# Fitting a nanobody to ubiquitin-related modifier 1

How does a binder grip a surface that is oily in one place, charged in another and almost bare of side chains in a third? This site on ubiquitin-related modifier 1 combines helical leucines, a loop of alternating charges and a tail ending in two glycines. Here a script mutates a nanobody against it, always working from the best design so far. Every structure is predicted and every outcome is inferred from those models, with nothing measured.

Target sequence: MASDTLSLKIEFGGGLELLFSNIRSHKITLPHLVPIDNSMDGTSHVPSSSTPPSATDGDKPIKTKPADVTYLMHYLRDNLLKERAELFMENGTVRPGILVLINDTDWELEGEGEYELKDGDEIVFISTLHGG

Starting nanobody: QVQLQESGGGLVQAGGSLRLSCAASGSSFRIHSAGWYRQAPGKEREQVAGIDGYDDTEYADSVKGRFTISRDNDTVYLQMNSLKPEDTAVYYCAALVEDPARPDEAYLYWGQGTQVTVSS

Here is the predicted structure of the unmutated complex.
């Protein structure tokens, strides 16, 4: 099952680590494939342990897709964020003023939330907000 | 508008102590989570201490046992003891500041920095 997961390095900067237990760097493991039908299922925004242990429910295959940065953001919100989720995410993406780097490249050049995560990726979230 | 202002920096001999303060100005504002950061010339800025809204603290290994972060409603403190020349840096505070009149809103603020110089 090792090929079923991604090992990622997540880093917070610009003060965002204040929201994540004051720890700058996190190593996390995500499933490689995640469910894609959350638009009709209000409970499937949560990425947590949705590793499909029953993906083989025989007659009804569960549609999946590779985990992307959007999945990662929801995972971080739901599993590592200590409080104040609105300071990290807004309207399904990072709050305005947060920069996202994928392997040292601005995520805007990589497809933003739709970037397909790869094993060993380094994702950096940096706040540039300076107050109200 | 909230402003964070650091104070307490300066020149101190190795082995000495300094206490940094970071005050949020403005009526009815409250500091929630906060951290102290430092940047030495030619180095990346690093968090040396953090405290969350539950008063749980974290410290960089280089300062554990020597530095203590604390906070009250409008001020964050960093007590720095047993200072070493390698602690020389500009120190910045960052804090999540709540407006009690709007409890759903908090914002991250940075101070402008205060110089700490530890001479041997």
């Amino acid at each position: 099952m090792a090929s079923d997961t991604l090992s990622l390095k997540i880093e917070f900067g610009g003060g965002l680590e204040l929201l994540f237990s004051n720890i700058r760097s996190h190593k996390i493991t995500l499933p490689h494939l995640v469910p894609i039908d959350n638009s009709m299922d209000g409970t499937s925004h949560v990425p947590s342990s949705s590793t499909p242990p029953s993906a083989t429910d025989g007659d009804k295959p569960i549609k999946t897709k590779p985990a992307d940065v959007t999945y990662l953001m929801h995972y971080l919100r739901d599993n590592l964020l200590k409080e104040r989720a609105e300071l990290f995410m807004e309207n399904g993406t990072v709050r305005p003023g947060i920069l996202v780097l994928i392997n040292d490249t601005d995520w805007e050049l990589e497809g933003e939330g739709e970037y397909e995560l790869k094993d060993g990726d380094e994702i950096v979230f940096i706040s540039t907000l300076h107050g109200g | 508008q909230v402003q964070l202002q650091e104070s307490g920096g300066g020149l101190v001999q190795a082995g000495g102590s300094l206490r940094l303060s970071c005050a949020a100005s403005g009526s009815s504002f409250r500091i929630h989570s906060a951290g102290w950061y430092r940047q030495a010339p030619g180095k990346e800025r690093e968090q040396v201490a953090g405290i969350d809204g539950y008063d749980d603290t974290e410290y960089a290994d280089s300062v554990k046992g020597r530095f203590t972060i604390s906070r009250d409603n409008d001020t964050v403190y960093l007590q720095m003891n047993s200072l070493k020349p390698e602690d020389t840096a500009v120190y910045y505070c960052a804090a999540l500041v709540e407006d009690p009149a709007r409890p759903d809103e908090a914002y991250l603020y940075w101070g402008q920095g205060t110089q700490v110089t530890v001479s041997s």

Numbering runs sequentially along each chain, without an antibody scheme. Of the nanobody's binding loops, CDR1 initially meets target Glu83, CDR2 faces Lys82 and Asn22, and CDR3 reaches from Leu19 and Arg84 to the tail. The framework contacts target Gly14, Glu17 and Asn22.

## Round 1: What do G50P, I51L and D52E do to CDR2?

Prediction: The combination is computed to be unfavorable. Binder Gly50 and Ile51 originally graze target Asn22, while Asp52 forms a salt bridge with target Lys82. The variant cannot be placed reliably. Proline may restrict the backbone, or the longer glutamate may misplace its charge, but their effects cannot be separated.

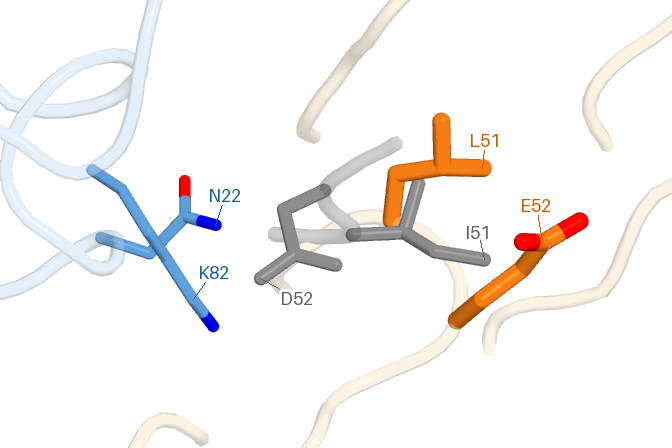
D52E and I51L are overlaid on the earlier pose near target Asn22 and Lys82, with old side chains gray, new ones orange and target residues blue. Throughout, dashed lines are the polar contacts of just the one model drawn; the text goes by what most predictions agree on, which may be fewer bonds.

## Round 2: How does L108N affect CDR3?

Prediction: This variant is expected to be a weaker binder. Binder Leu108 rests against target Gly15 and shares a backbone hydrogen bond with Gly131 in the target's tail. With asparagine, no dependable binding arrangement emerges. A polar amide probably covers the flat glycine surface less well than leucine does.

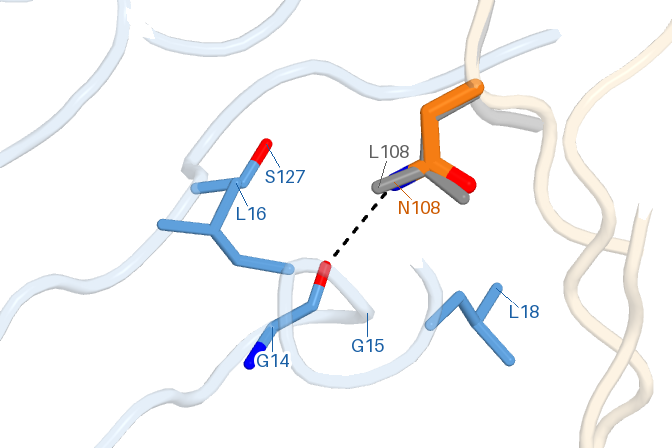
L108N is shown with target Gly14, Gly15, Leu16, Leu18 and Ser127.

## Round 3: What follows from G50F and D56A?

Prediction: The modelled interface deteriorates. In CDR2, phenylalanine adds a ring where Gly50 skims target Asn22, and alanine removes the charge that pairs Asp56 with target Lys82. Crowding or lost attraction could be responsible, though the new complex is too uncertain to tell.

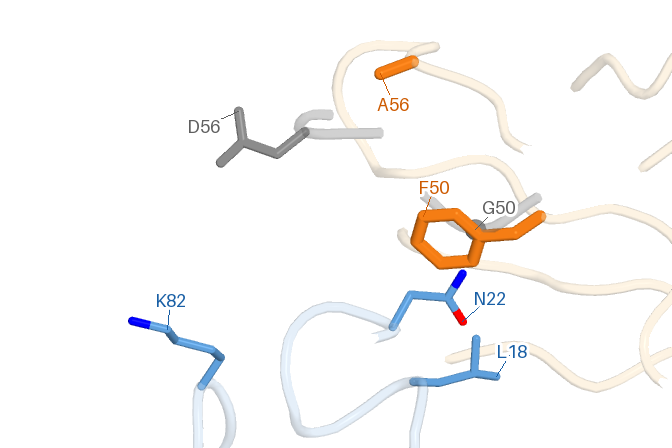
G50F and D56A appear beside target Leu18, Asn22 and Lys82.

## Round 4: How does S33W fare in CDR1?

Prediction: The mutation is computed to be unfavorable. Binder Ser33 lightly touches target Leu18 and Glu83, and replacing it leaves the nanobody's placement unresolved. Tryptophan's rigid double ring may be the wrong shape for the space between them.

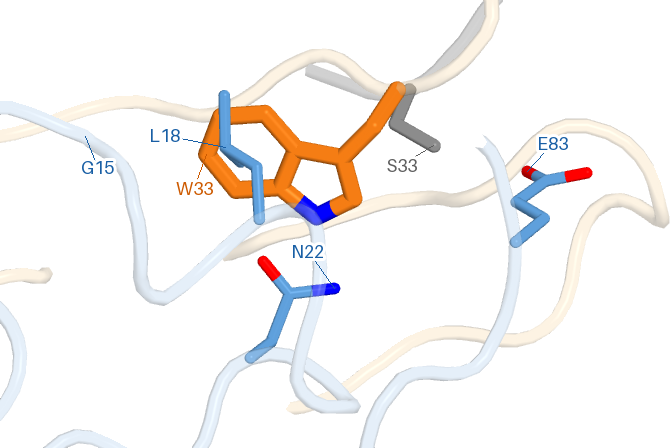
S33W is overlaid on the earlier pose among target Gly15, Leu18, Asn22 and Glu83.

## Round 5: What does L96I do in CDR3?

Prediction: The modelled interface improves, and L96I is carried forward. Binder Leu96 lies against target Leu19, whereas isoleucine reaches both Leu19 and Leu87. The two side chains are equal in size but branch at different points, so the gain probably reflects a closer fit to this hydrophobic patch.

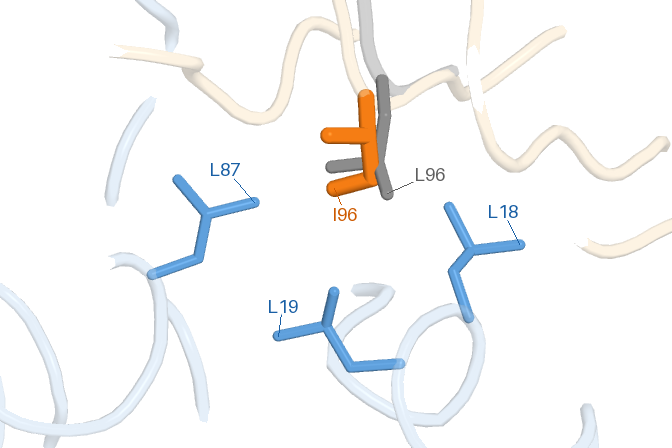
L96I is shown with target Leu18, Leu19 and Leu87.

## Round 6: How does CDR3 respond to A95P, P103H and D104A?

Prediction: The result is expected to be a much weaker binder. Beforehand, binder Pro103 makes a backbone hydrogen bond to target Arg84, Ala95 brushes target Leu18, and Asp104 sits at the edge of target Arg84 and Glu86. Afterward, the docking is unreliable. Adding one proline and removing another may reshape the loop.

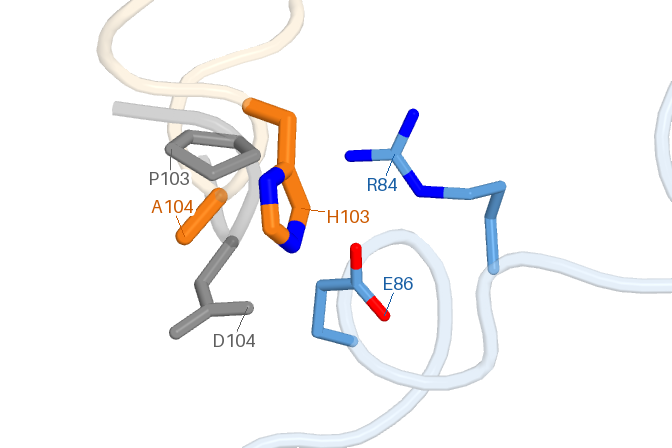
P103H and D104A appear near target Arg84 and Glu86.

## Round 7: What happens with G50A, Y54Q and E98P?

Prediction: Together they are computed to be strongly unfavorable. In CDR2, Gly50 gains a methyl group near target Asn22, and Tyr54 loses the ring that leans on target Lys82. In CDR3, proline cannot reproduce Glu98's salt bridge to target Arg84. With no trustworthy structure for the complex, none can be singled out.

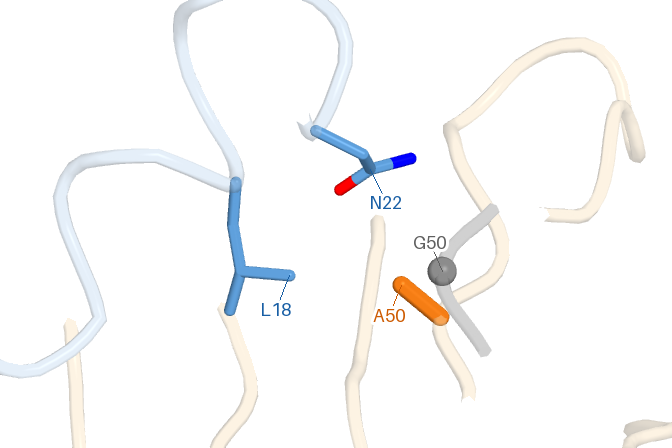
G50A is shown beside target Leu18 and Asn22.

## Round 8: What is the effect of I51H?

Prediction: The modelled interface is about as good as before, and the mutation is not kept. Binder Ile51 only grazes target Asn22, while His51 makes a backbone hydrogen bond to it. Nearby, binder Tyr54 trades its packing against target Lys82 for a hydrogen bond to Glu83. The gains and the loss may cancel.

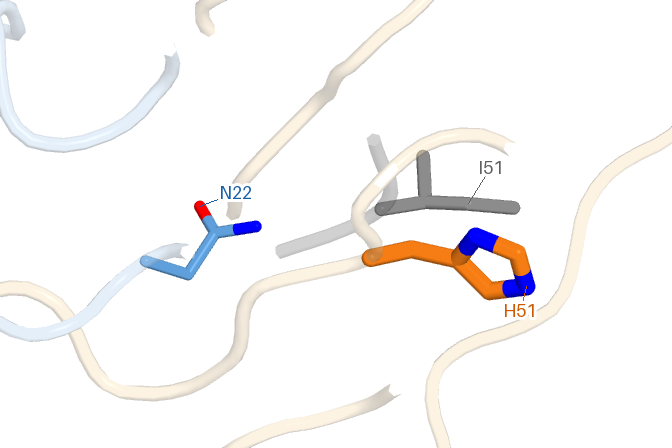
I51H appears next to target Asn22.

## Round 9: Where does A34Y lead?

Prediction: The modelled interface deteriorates sharply. Ala34 in CDR1 makes glancing contact with target Leu18 and Asn22, and the tyrosine variant finds no convincing placement. A light contact need not mean spare room, and the ring may crowd either the target or the nanobody itself.

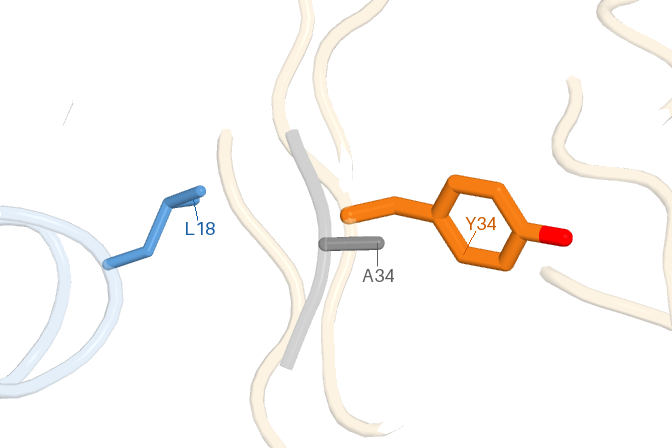
A34Y is shown with target Leu18.

## Round 10: What do S33Y, Y107L and Y109F do together?

Prediction: They are expected to give a weaker binder. Binder Ser33, by now resting on target Leu18, becomes a tyrosine that also reaches Leu19 and hydrogen-bonds to Glu83. In CDR3, however, Leu107 keeps only a faint touch on target Arg95, and Phe109 gives up packing against target Gly131 to skim His130. Binder Leu108 also loses its backbone bond to Gly131. Loosening the tail plausibly outweighs the new CDR1 contacts.

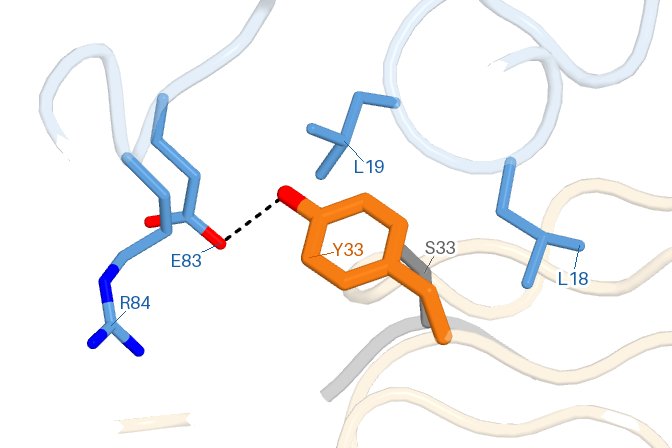
S33Y appears among target Leu18, Leu19, Glu83 and Arg84.

## Round 11: How do F29Y and S33P change CDR1?

Prediction: The pair is computed to be favorable and joins L96I in the best design so far. Binder position 29 has no persistent target contact either way. Pro33 keeps the contact with target Leu18 and adds Glu83, perhaps while stiffening the loop.

Target Arg84 also changes partners, gaining a backbone hydrogen bond from binder His32 and packing from Ile96 while losing its bond to Pro103. Binder Asp52 ends up near the like charge of target Glu83, a possible cost. Proline is the more visible change, but neither mutation is tested alone.

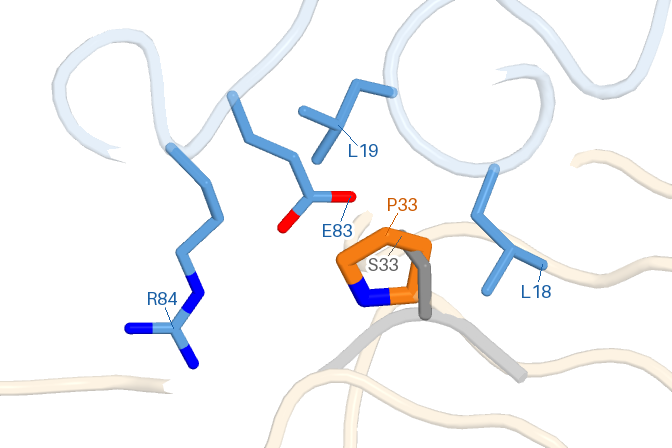
S33P is shown with target Leu18, Leu19, Glu83 and Arg84.

## Round 12: What comes of Y54K, D56N and E58V in CDR2?

Prediction: This design is expected to be a far weaker binder. Binder Val58 still lies against target Asn22, as Glu58 does, but Lys54 and Asn56 lose hold of target Lys82. Binder Asp52's salt bridge to that lysine also disappears, along with His32's hydrogen bond to target Glu83. Removing acids and adding a positive charge probably makes the loop inhospitable to the lysine.

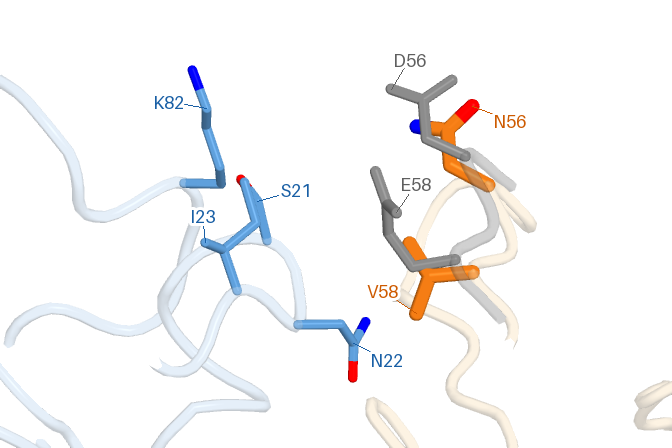
E58V and D56N appear with target Ser21, Asn22, Ile23 and Lys82.

## Round 13: How do Y54D and E98V combine?

Prediction: The pair is computed to be roughly neutral and is not carried forward. Binder Asp54 replaces tyrosine's packing against target Lys82 with a salt bridge, while Val98 still touches target Arg84 but forfeits glutamate's salt bridge. Arg84 also shifts from binder His32 and Ile96 to Pro103 and Ala106. The charge pair gained may offset the one lost.

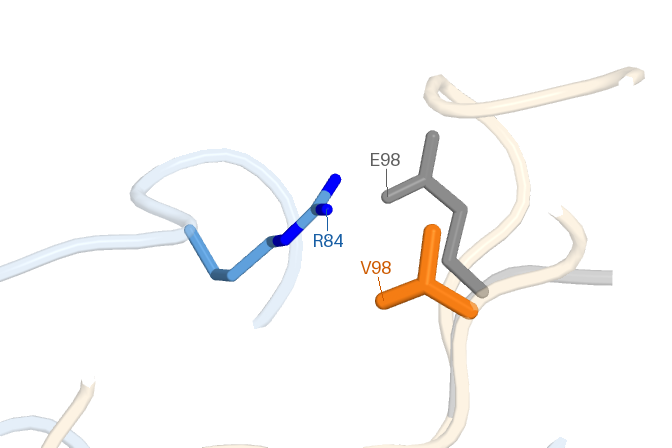
E98V is shown beside target Arg84.

## Round 14: What happens with G53S, Y54D and P100K?

Prediction: The variant is expected to be a stronger binder, and all three mutations are kept. Binder Ser53 preserves glycine's backbone hydrogen bond to target Glu83 and adds another through its hydroxyl. Asp54 again pairs with target Lys82, this time with binder Glu98 retained. Position 100 in CDR3 has no lasting target contact as either proline or lysine.

Binder His32 loses its bonds to target Glu83 and Arg84, but Pro103 regains Arg84, and Asp52's close approach to Glu83 is relieved. A better polar match in CDR2 is a plausible explanation, although the credit belongs to the set.

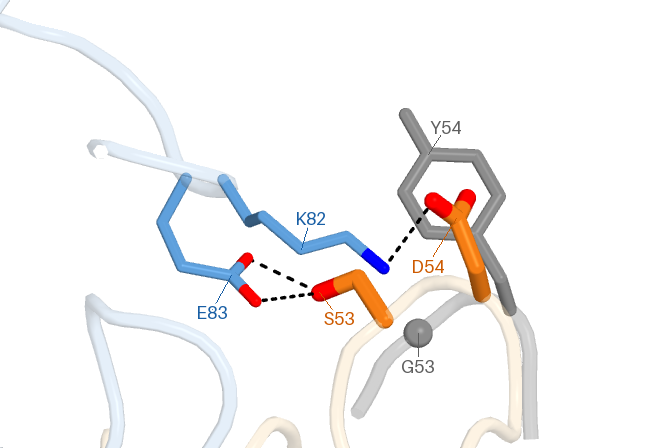
G53S and Y54D appear with target Lys82 and Glu83.

## Round 15: What is the effect of S53Y and I96M?

Prediction: The modelled interface deteriorates greatly. Binder Tyr53 abandons serine's hydrogen bonds to target Glu83 and leans on Arg84, while binder Pro33 also loses Glu83. Met96 touches the same target leucines as isoleucine. The lost contacts suggest trouble at position 53, but methionine may contribute.

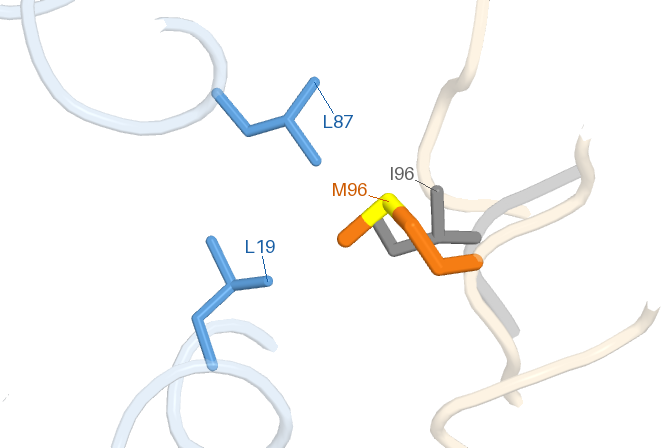
I96M is shown with target Leu19 and Leu87.

## What does this target want from a binder?

The best design overall comes from round 14 and carries F29Y, S33P, G53S, Y54D, L96I and P100K. Its interface is confidently modelled, and it is expected to be a much stronger binder than the starting nanobody.

Final sequence: QVQLQESGGGLVQAGGSLRLSCAASGSSYRIHPAGWYRQAPGKEREQVAGIDSDDDTEYADSVKGRFTISRDNDTVYLQMNSLKPEDTAVYYCAAIVEDKARPDEAYLYWGQGTQVTVSS

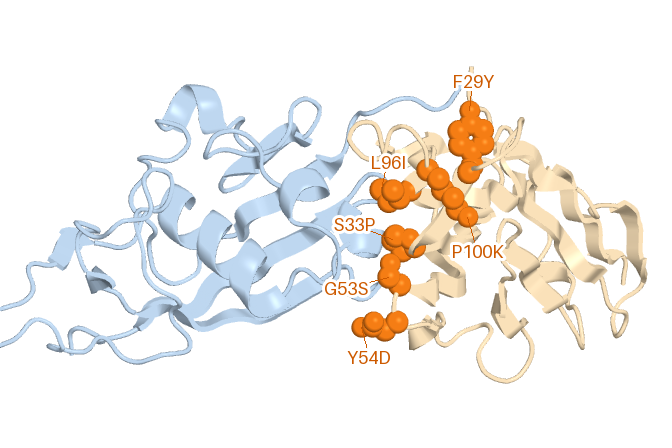
The final complex shows the target in pale blue and the binder in pale orange, with side chains that differ from the start as orange spheres.

The predictions favor a close polar match to the target's charged loop. Binder Asp52, Asp54 and Asp56 gather around target Lys82, the small hydrogen-bond donor Ser53 meets target Glu83, and Glu98 and the backbone of Pro103 hold target Arg84.

For the hydrophobic surface, they favor compact nonpolar side chains: binder Pro33 on target Leu18, Ile96 on target Leu19 and Leu87, and Leu108 over target Gly15. The binder's aromatic Tyr107 and Tyr109 cover the tail. Framework Tyr37, Gln47 and Trp110 supply hydrogen bonds, though no round tests them.

The clearest things to avoid in the binder are tryptophan at 33, tyrosine at 34 and asparagine at 108, each computed to be unfavorable alone. Less directly, the combined mutations argue against replacing Gly50, putting a large ring at 53, adding prolines to CDR3, loosening the hold on the tail or making CDR2 more positive.